# Fitting an antibody to a Psychrobacter carbon-nitrogen hydrolase

This site mixes charged side chains, histidines and exposed nonpolar surface across helices, loops and a strand. A binder must cover it closely while giving any buried polar group a partner. The target is a nitrilase-related carbon-nitrogen hydrolase from an unclassified Psychrobacter, possibly just one domain, and the binder is an antibody Fv. All structures and binding effects here are computed, not measured.

Target: MNDQANKPHLITAAIQMNSQQDIEKNLAAIKAAISDASHQGAHLVVLPENCCSMGEQFATAERFDALSATIANYASTYGVYVLAGSLPCPYRPDGVIVPDGRLRQVSQLFAPDGTRVHAMTKFTYSRRR

Starting Fv: VH: EVQLVESGGGLVQPGGSLRLSCAASGFTISNNFIHWVRQAPGKGLEWVGLIYLELGLIIYDPKFQDRATISADNSKNTAYLQMNSLRAEDTAVYYCARGSGTDFEYWGQGTLVTVSS VL: DIQMTQSPSSLSASVGDRVTITCRASRDIDKDLNWYQQKPGKAPKVLIYYTSKLEEGVPSRFSGSGSGTDYTLTISSLQPEDFATYYCLQSDRRPLTFGQGTKVEIK

Predicted starting complex, target first:
């Protein structure tokens, strides 16, 4: 309670969730969690790895752009930074689809204006894992 | 304690300009959304726009974009709304609000702008 | 722009009445709907955020529901301090837009 009054005050919320196979249920849970964290005064919301789906990694990867845009929109709507722990991505870092079906697990940071300010590859894998 | 205090309202002639201030205390404006909302006498609420200073983000309702300027000064912990080319229909109480997101938990008490000859 | 239509524009009610106010959006706003109360001469005060979440300190007689384009604020048993004007706000898309307001008056 003895913080200096004129220093920036940053609040981080780490979201715990048991991501399921149903992407739409997971997105609804993510949306509600970001809304609540923002209401509680968070400036940064951290989502777990595989936040959109724990199963069907290749089916999830087909939606990488749409899922990323949805989470970016949540960041903008609720005015917070969102760190999406990981999403399966079918692109190489240069944006080219890898023809052998390999995926990257990509962590993404979205700013309150909805822009992606950072992305990092966590690992690369193939269908056979 | 979070507080917002608007100032700078008053009587202006049509065609004139006015700059309103929103002085914040209990938090730093640079990493929070500050919104401007107005209300004509006896009428409803109308969103004017927002600023997020740290990112340089400023968004207006298109109705105001040609004649409103939202800005902020971090050293004074104050946001501003400049309105130009004022008309009688701009007569309103002007509020600033801090939203955690868009729920507007904190509002100032408002400052009255009257546009009249 | 998303247009928000509140119904009714005004109503008269007695203490103890159940009051229902509706808000219709011109497109799906995916539960990004807040309710505000405003008394004369005062700034608005948030009652409910994200359709149904009650702001701290707001009495439990207030509740919100809805999805898609249709949203409702309910006051289960009207109290003397509830005579005010109520506004909905959609925050799904910019510009943010309010409903036109519903004035709740004593009968």

Numbering is sequential along each chain, and binder residues are marked VH or VL. Each variant is compared with the reference, the best design so far.

## The loops facing the target helices

Problem: VH Ser100 touches target Ser38 and hydrogen-bonds to its backbone, while VL Ser91 grazes target Thr77. Might the VH S100T + VL S91Q variant be expected to bind more poorly?

Solution: Yes, much poorer binding is expected. No reliable bound structure emerges. Both mutations add bulk, so either may crowd the interface.

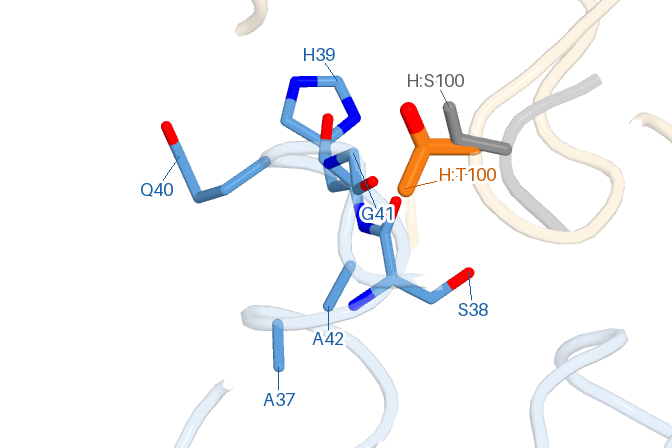
VH S100T, overlaid on the reference pose near target Ser38 and His39, with the old side chain gray, the new one orange and target residues blue. These views use one predicted model apiece and draw its polar contacts as dashes; the text follows the consensus of the predictions, so the two can differ.

Problem: VH Asn31 rests against target His43, and VL Tyr50 against target Ala32 and Ser35. Good or bad for binding: VH N31K + VL Y50F?

Solution: Neither, by prediction, so the reference stays. VH Lys31 lies against target Leu10, VL Phe50 keeps the tyrosine's contacts and adds target Lys31, and VL Asp92 gains a salt bridge to that lysine. The tyrosine hydroxyl seems dispensable, though the mutations could offset each other.

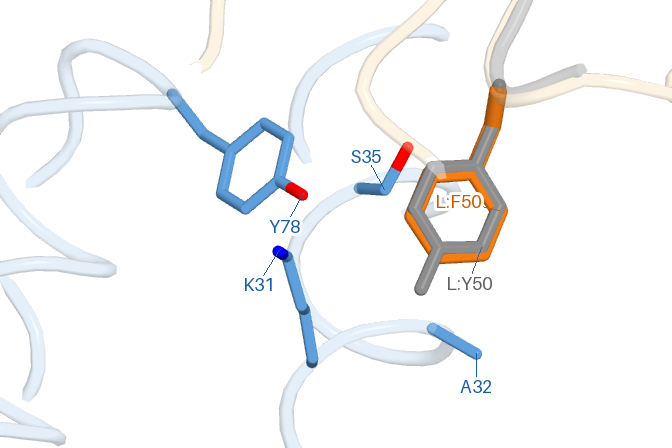
VL Y50F beside target Lys31, Ala32, Ser35 and Tyr78.

Problem: VL Asp92, in CDR-L3, only brushes target Thr77. How would you rate VL D92N as a modification?

Solution: Most likely beneficial to predicted binding, and it becomes the reference. VL Asn92 touches target Thr77 just as lightly, so contacts do not explain the gain. Removing a charge near the acidic VL Asp30 and Asp32 may ease repulsion.

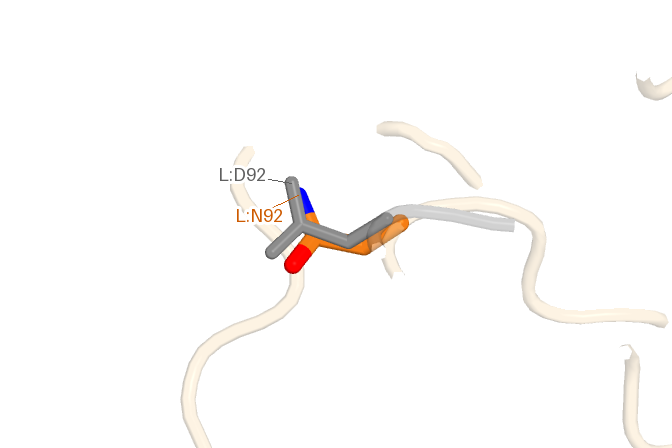
VL D92N, with no target residue close enough to draw.

Problem: VH Ser30 grazes target Pro8. VL Asp30 lies against target Lys31 and hydrogen-bonds to it through its own backbone. What is the expected affinity change for VH S30I + VL D30Y?

Solution: A decrease. VH Ile30 still hardly reaches target Pro8, and VL Tyr30 keeps the backbone bond but loses the packing. Removing an acid beside a lysine is a plausible cost, though neither mutation is tested alone.

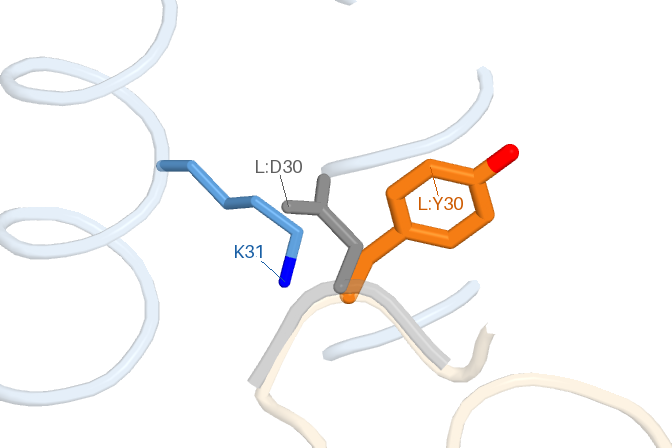
VL D30Y beside target Lys31.

Problem: VH Asn31 now hydrogen-bonds to the backbone of target His9 as well as touching target His43. VL Tyr50 covers target Ala32 and Ser35. Is predicted binding impaired by VH N31D + VL Y50W?

Solution: Yes, severely, and the model cannot place the Fv with confidence. Aspartate lacks the amide's hydrogen-bond donor, and tryptophan may be too wide for a spot that accepts phenylalanine. Either could be responsible.

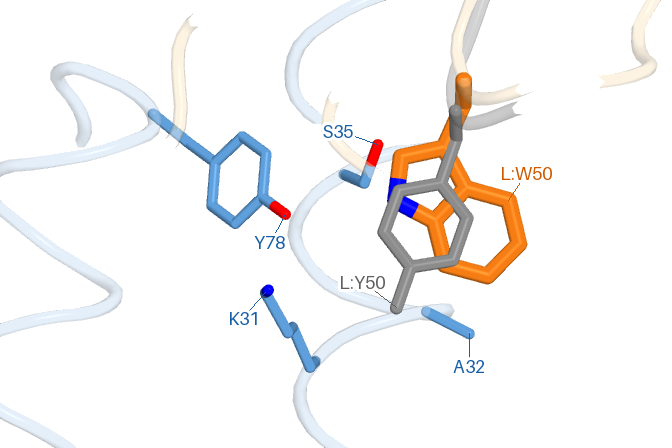
VL Y50W near target Lys31, Ala32, Ser35 and Tyr78.

## The VL framework beside target Asp36 and His39

Problem: VL Tyr49, a framework residue, hydrogen-bonds to target Asp36 and packs against target His39. Might the VL Y49D variant be expected to bind more poorly?

Solution: Yes, far poorer binding is expected, with no dependable docking. Aspartate probably costs the ring's packing while bringing a negative charge toward target Asp36.

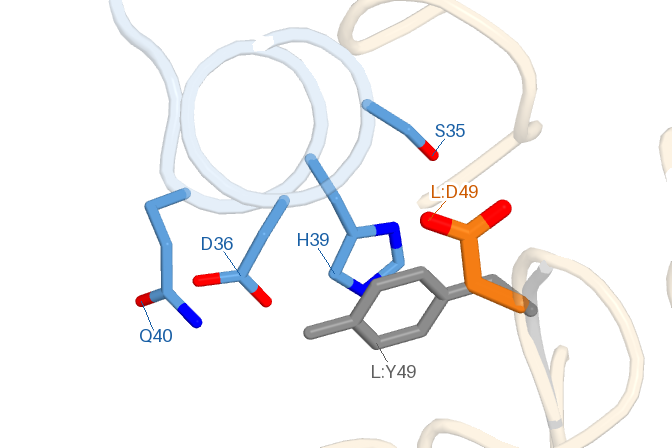
VL Y49D, overlaid on the reference pose near target Asp36 and His39.

Problem: Glutamine is neutral and could donate a hydrogen bond, as VL Tyr49 does to target Asp36. Good or bad for binding: VL Y49Q?

Solution: Very bad, by prediction, and again the bound arrangement is uncertain. Charge repulsion cannot explain this loss, which suggests that the ring against target His39 matters.

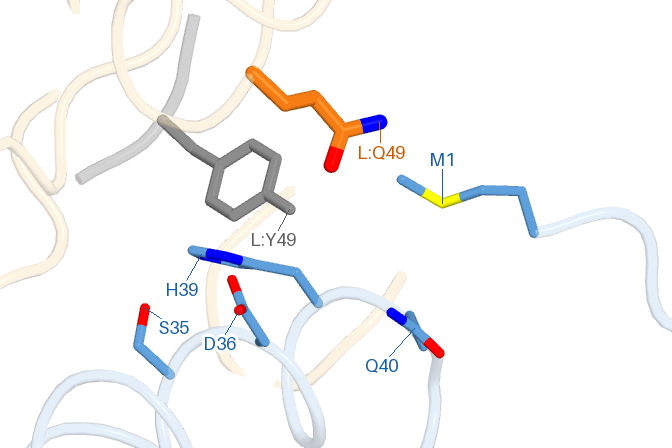
VL Y49Q near target Ser35, Asp36, His39 and Gln40.

Problem: VL Asp30 contacts target Lys31, and VL Tyr49 spans target Asp36 and His39. How would you rate VL D30Y + VL Y49T?

Solution: Most likely very harmful to predicted binding. No convincing complex forms. Threonine is short and has no ring, which fits the earlier losses at VL 49, but VL D30Y may contribute too.

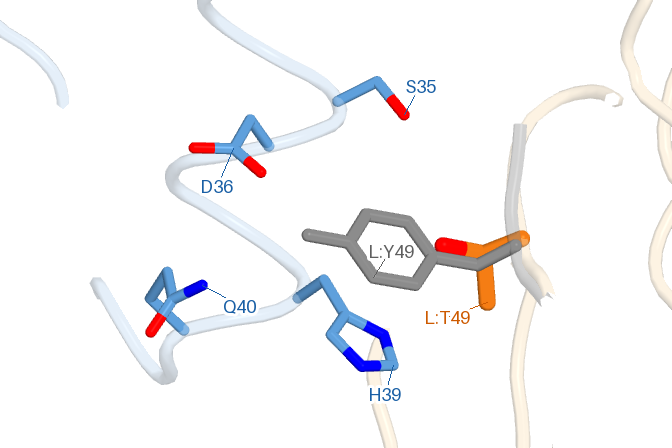
VL Y49T, overlaid on the reference pose near target Asp36 and His39.

Problem: VL Tyr49 and Tyr50 together cover target Ala32, Ser35, Asp36 and His39. What is the expected affinity change for VL Y49W + VL Y50M?

Solution: A decrease, though milder than for the other VL 49 variants. VL Trp49 packs against target Ser35, Asp36 and His39, and hydrogen-bonds to the histidine instead of the aspartate. VL Met50 leaves target Ala32 and Ser35 for Lys31. An aromatic at VL 49 seems to preserve the docking, and the remaining cost could come from either mutation.

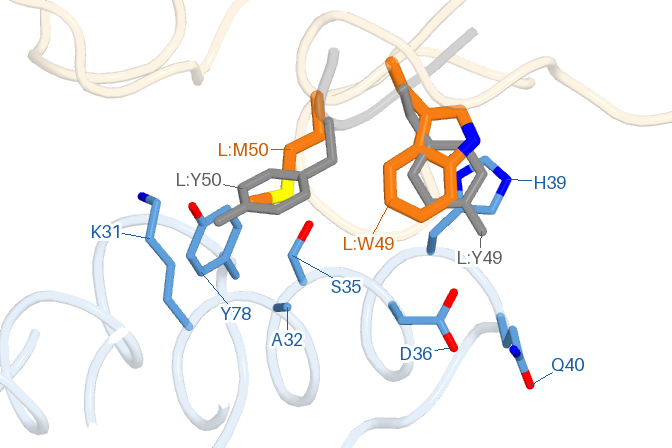
VL Y49W + VL Y50M along target Lys31, Ala32, Ser35, Asp36 and His39.

## Around target Ser76, Tyr78 and Pro112

Problem: VH Leu55 lies against target Pro112 and Asp113, and VL Arg94 hydrogen-bonds to the backbone of target Ser76. Is predicted binding impaired by VH L55I + VL R94F?

Solution: Yes, greatly, and no trustworthy pose is found. Phenylalanine's side chain cannot make the arginine's hydrogen bond, and isoleucine branches closer to the backbone than leucine. Either change might spoil the fit.

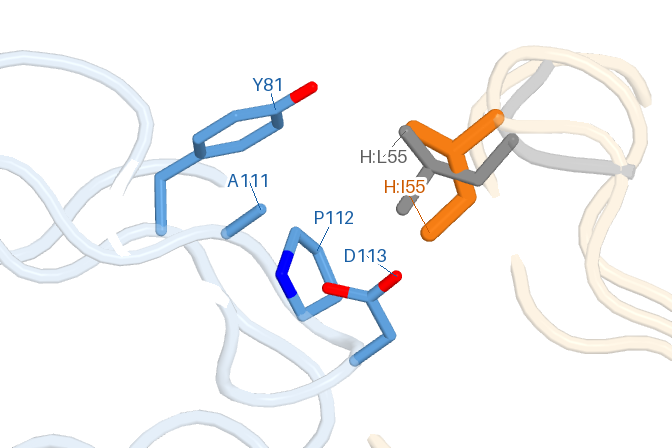
VH L55I near target Tyr81, Pro112 and Asp113.

Problem: VH Glu54 skims target Tyr81, and VH Gly101 lightly meets target Thr77, Tyr78 and Gly79. Might the VH E54L + VH G101A variant be expected to bind more poorly?

Solution: No; it should bind better, and both mutations join the reference. VH Ala101 packs against target Tyr78, while VH Leu54 has no lasting contact. VH Tyr52 gains a hydrogen bond to target His43, although it and VH Phe33 leave target Pro112, and VH Thr28 leaves target Pro8. The new methyl may fill a gap, but shedding the glutamate's charge could also help.

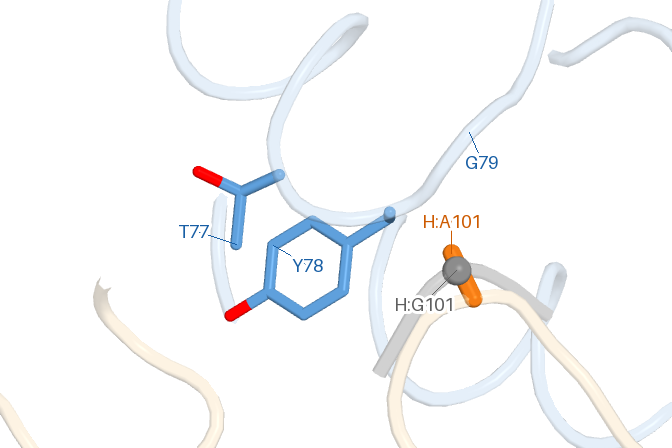
VH G101A beside target Thr77, Tyr78 and Gly79.

Problem: VH Thr102 rests on target Thr77 and Tyr78, and VL Arg94 still bonds to the backbone of target Ser76. Good or bad for binding: VH T102S + VL R94I?

Solution: Very bad, by prediction, with no secure placement of the Fv. Serine gives up a methyl group and isoleucine a hydrogen-bond donor. Both variants lacking VL Arg94 fare badly, which suggests it matters, but each carries another mutation.

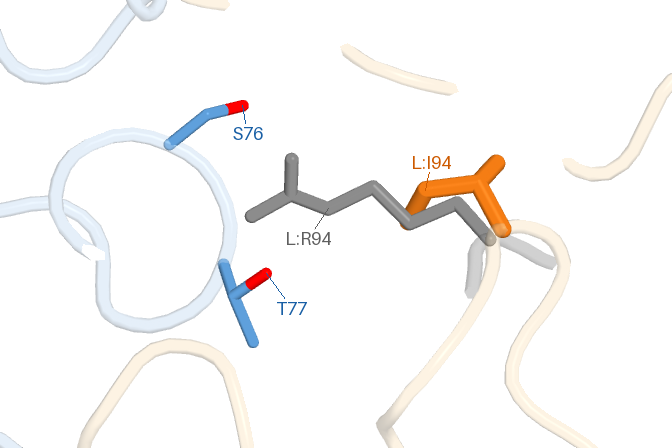
VL R94I, overlaid on the reference pose near target Ser76 and Thr77.

## Around target His39, Lys31 and His43

Problem: VH Glu105 and VL Glu55 both hydrogen-bond to target His39, and VH Glu105 also packs against it. How would you rate VH E105S + VL E55Q?

Solution: Most likely neutral for predicted binding, so the reference stands. VL Gln55 keeps the hydrogen bond, while VH Ser105 hardly reaches the histidine. Target His39 appears to need neither of these two charges.

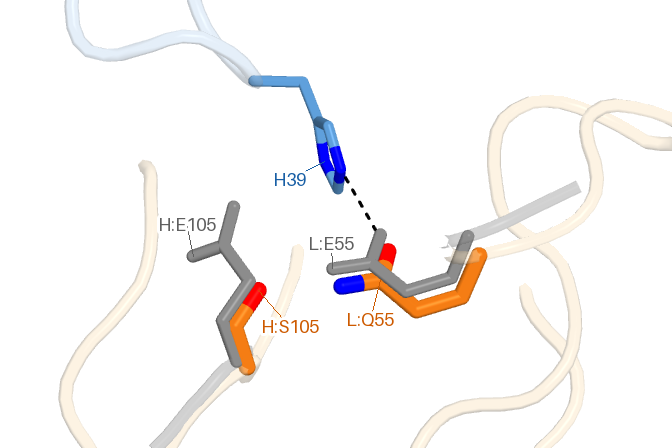
VH E105S + VL E55Q around target His39.

Problem: VH Leu55 now lies on target Tyr81 and Pro112. VL Asp32 forms a salt bridge with target Lys31, and both touches and hydrogen-bonds to target Tyr78. What is the expected affinity change for VH L55I + VL D32S?

Solution: A large decrease. VH Ile55 keeps the leucine's contacts, and VL Ser32 hydrogen-bonds to both target partners but loses the salt bridge and packing. VH Tyr52 loses its bond to target His43. New contacts from VH Leu54, VH Asp103 and VL Asn92 to target Leu10, His39 and Lys31, respectively, do not compensate. The lost salt bridge is a likely cause, though VH L55I has now appeared in two poor variants.

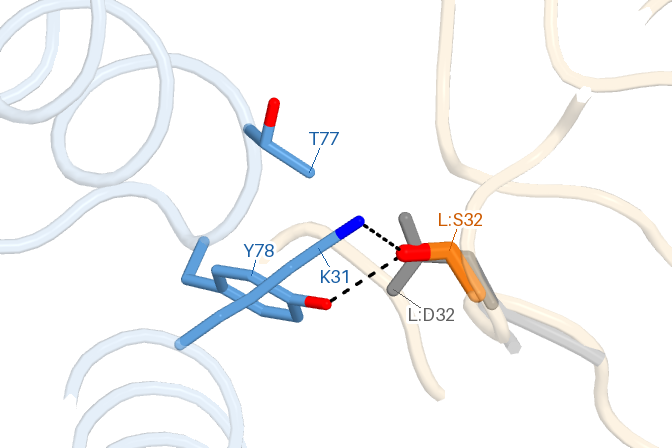
VL D32S near target Lys31, Thr77 and Tyr78.

Problem: VH Phe27 makes no sustained target contact, while VH Tyr52 packs against and hydrogen-bonds to target His43. Is predicted binding impaired by VH F27T + VH Y52N?

Solution: Not at all; it is enhanced, and the variant becomes the reference. Neither new residue holds a contact, and VL Tyr49 loses its bond to target Asp36. However, VH Leu54 and Leu55 now pack against target His43. Removing the tyrosine ring may make room for them, though VH F27T could also reshape CDR-H1.

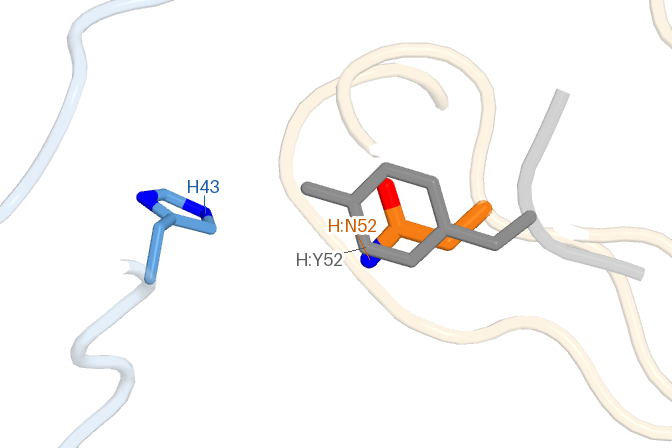
VH Y52N near target His43.

## What this target wants

The best design combines VL D92N with VH F27T + Y52N + E54L + G101A. Its modelled interface is confident, and it is predicted to bind far better than the starting Fv.

Best design: VH: EVQLVESGGGLVQPGGSLRLSCAASGTTISNNFIHWVRQAPGKGLEWVGLINLLLGLIIYDPKFQDRATISADNSKNTAYLQMNSLRAEDTAVYYCARGSATDFEYWGQGTLVTVSS VL: DIQMTQSPSSLSASVGDRVTITCRASRDIDKDLNWYQQKPGKAPKVLIYYTSKLEEGVPSRFSGSGSGTDYTLTISSLQPEDFATYYCLQSNRRPLTFGQGTKVEIK

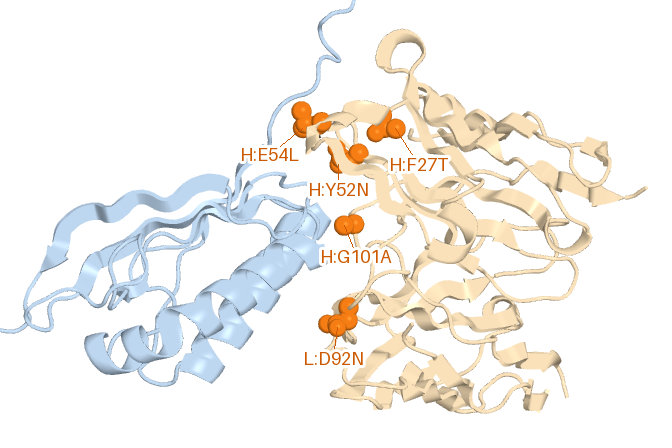
The final complex, with the target pale blue, the binder pale orange and side chains that differ from the start as orange spheres.

The predictions favor aromatic rings along the target helix: tyrosine at VL 49 against His39, and tyrosine or phenylalanine at VL 50 over Ala32 and Ser35. The VL 49 ring seems more important than its bond to target Asp36, which pairs with VL Lys53 in the best design. They also favor aspartates at VL 30 and 32 beside target Lys31, arginine at VL 94 for the target Ser76 backbone, and hydrogen-bond partners, not all necessarily charged, around target His39.

On VH, they favor compact Ala101 and Thr102 against target Tyr78, and Leu54 and Leu55 over the patch formed by target Leu10, His43, Tyr81 and Pro112. A neutral amide is preferred to an acid at VL 92.

The clearest thing to avoid is a nonaromatic polar residue at VL 49. Extra bulk at VH 100, VL 91 or VL 50, aspartate at VH 31, isoleucine at VH 55, and loss of VL Asp32 or Arg94 also look risky, though the evidence for these comes only from paired mutations.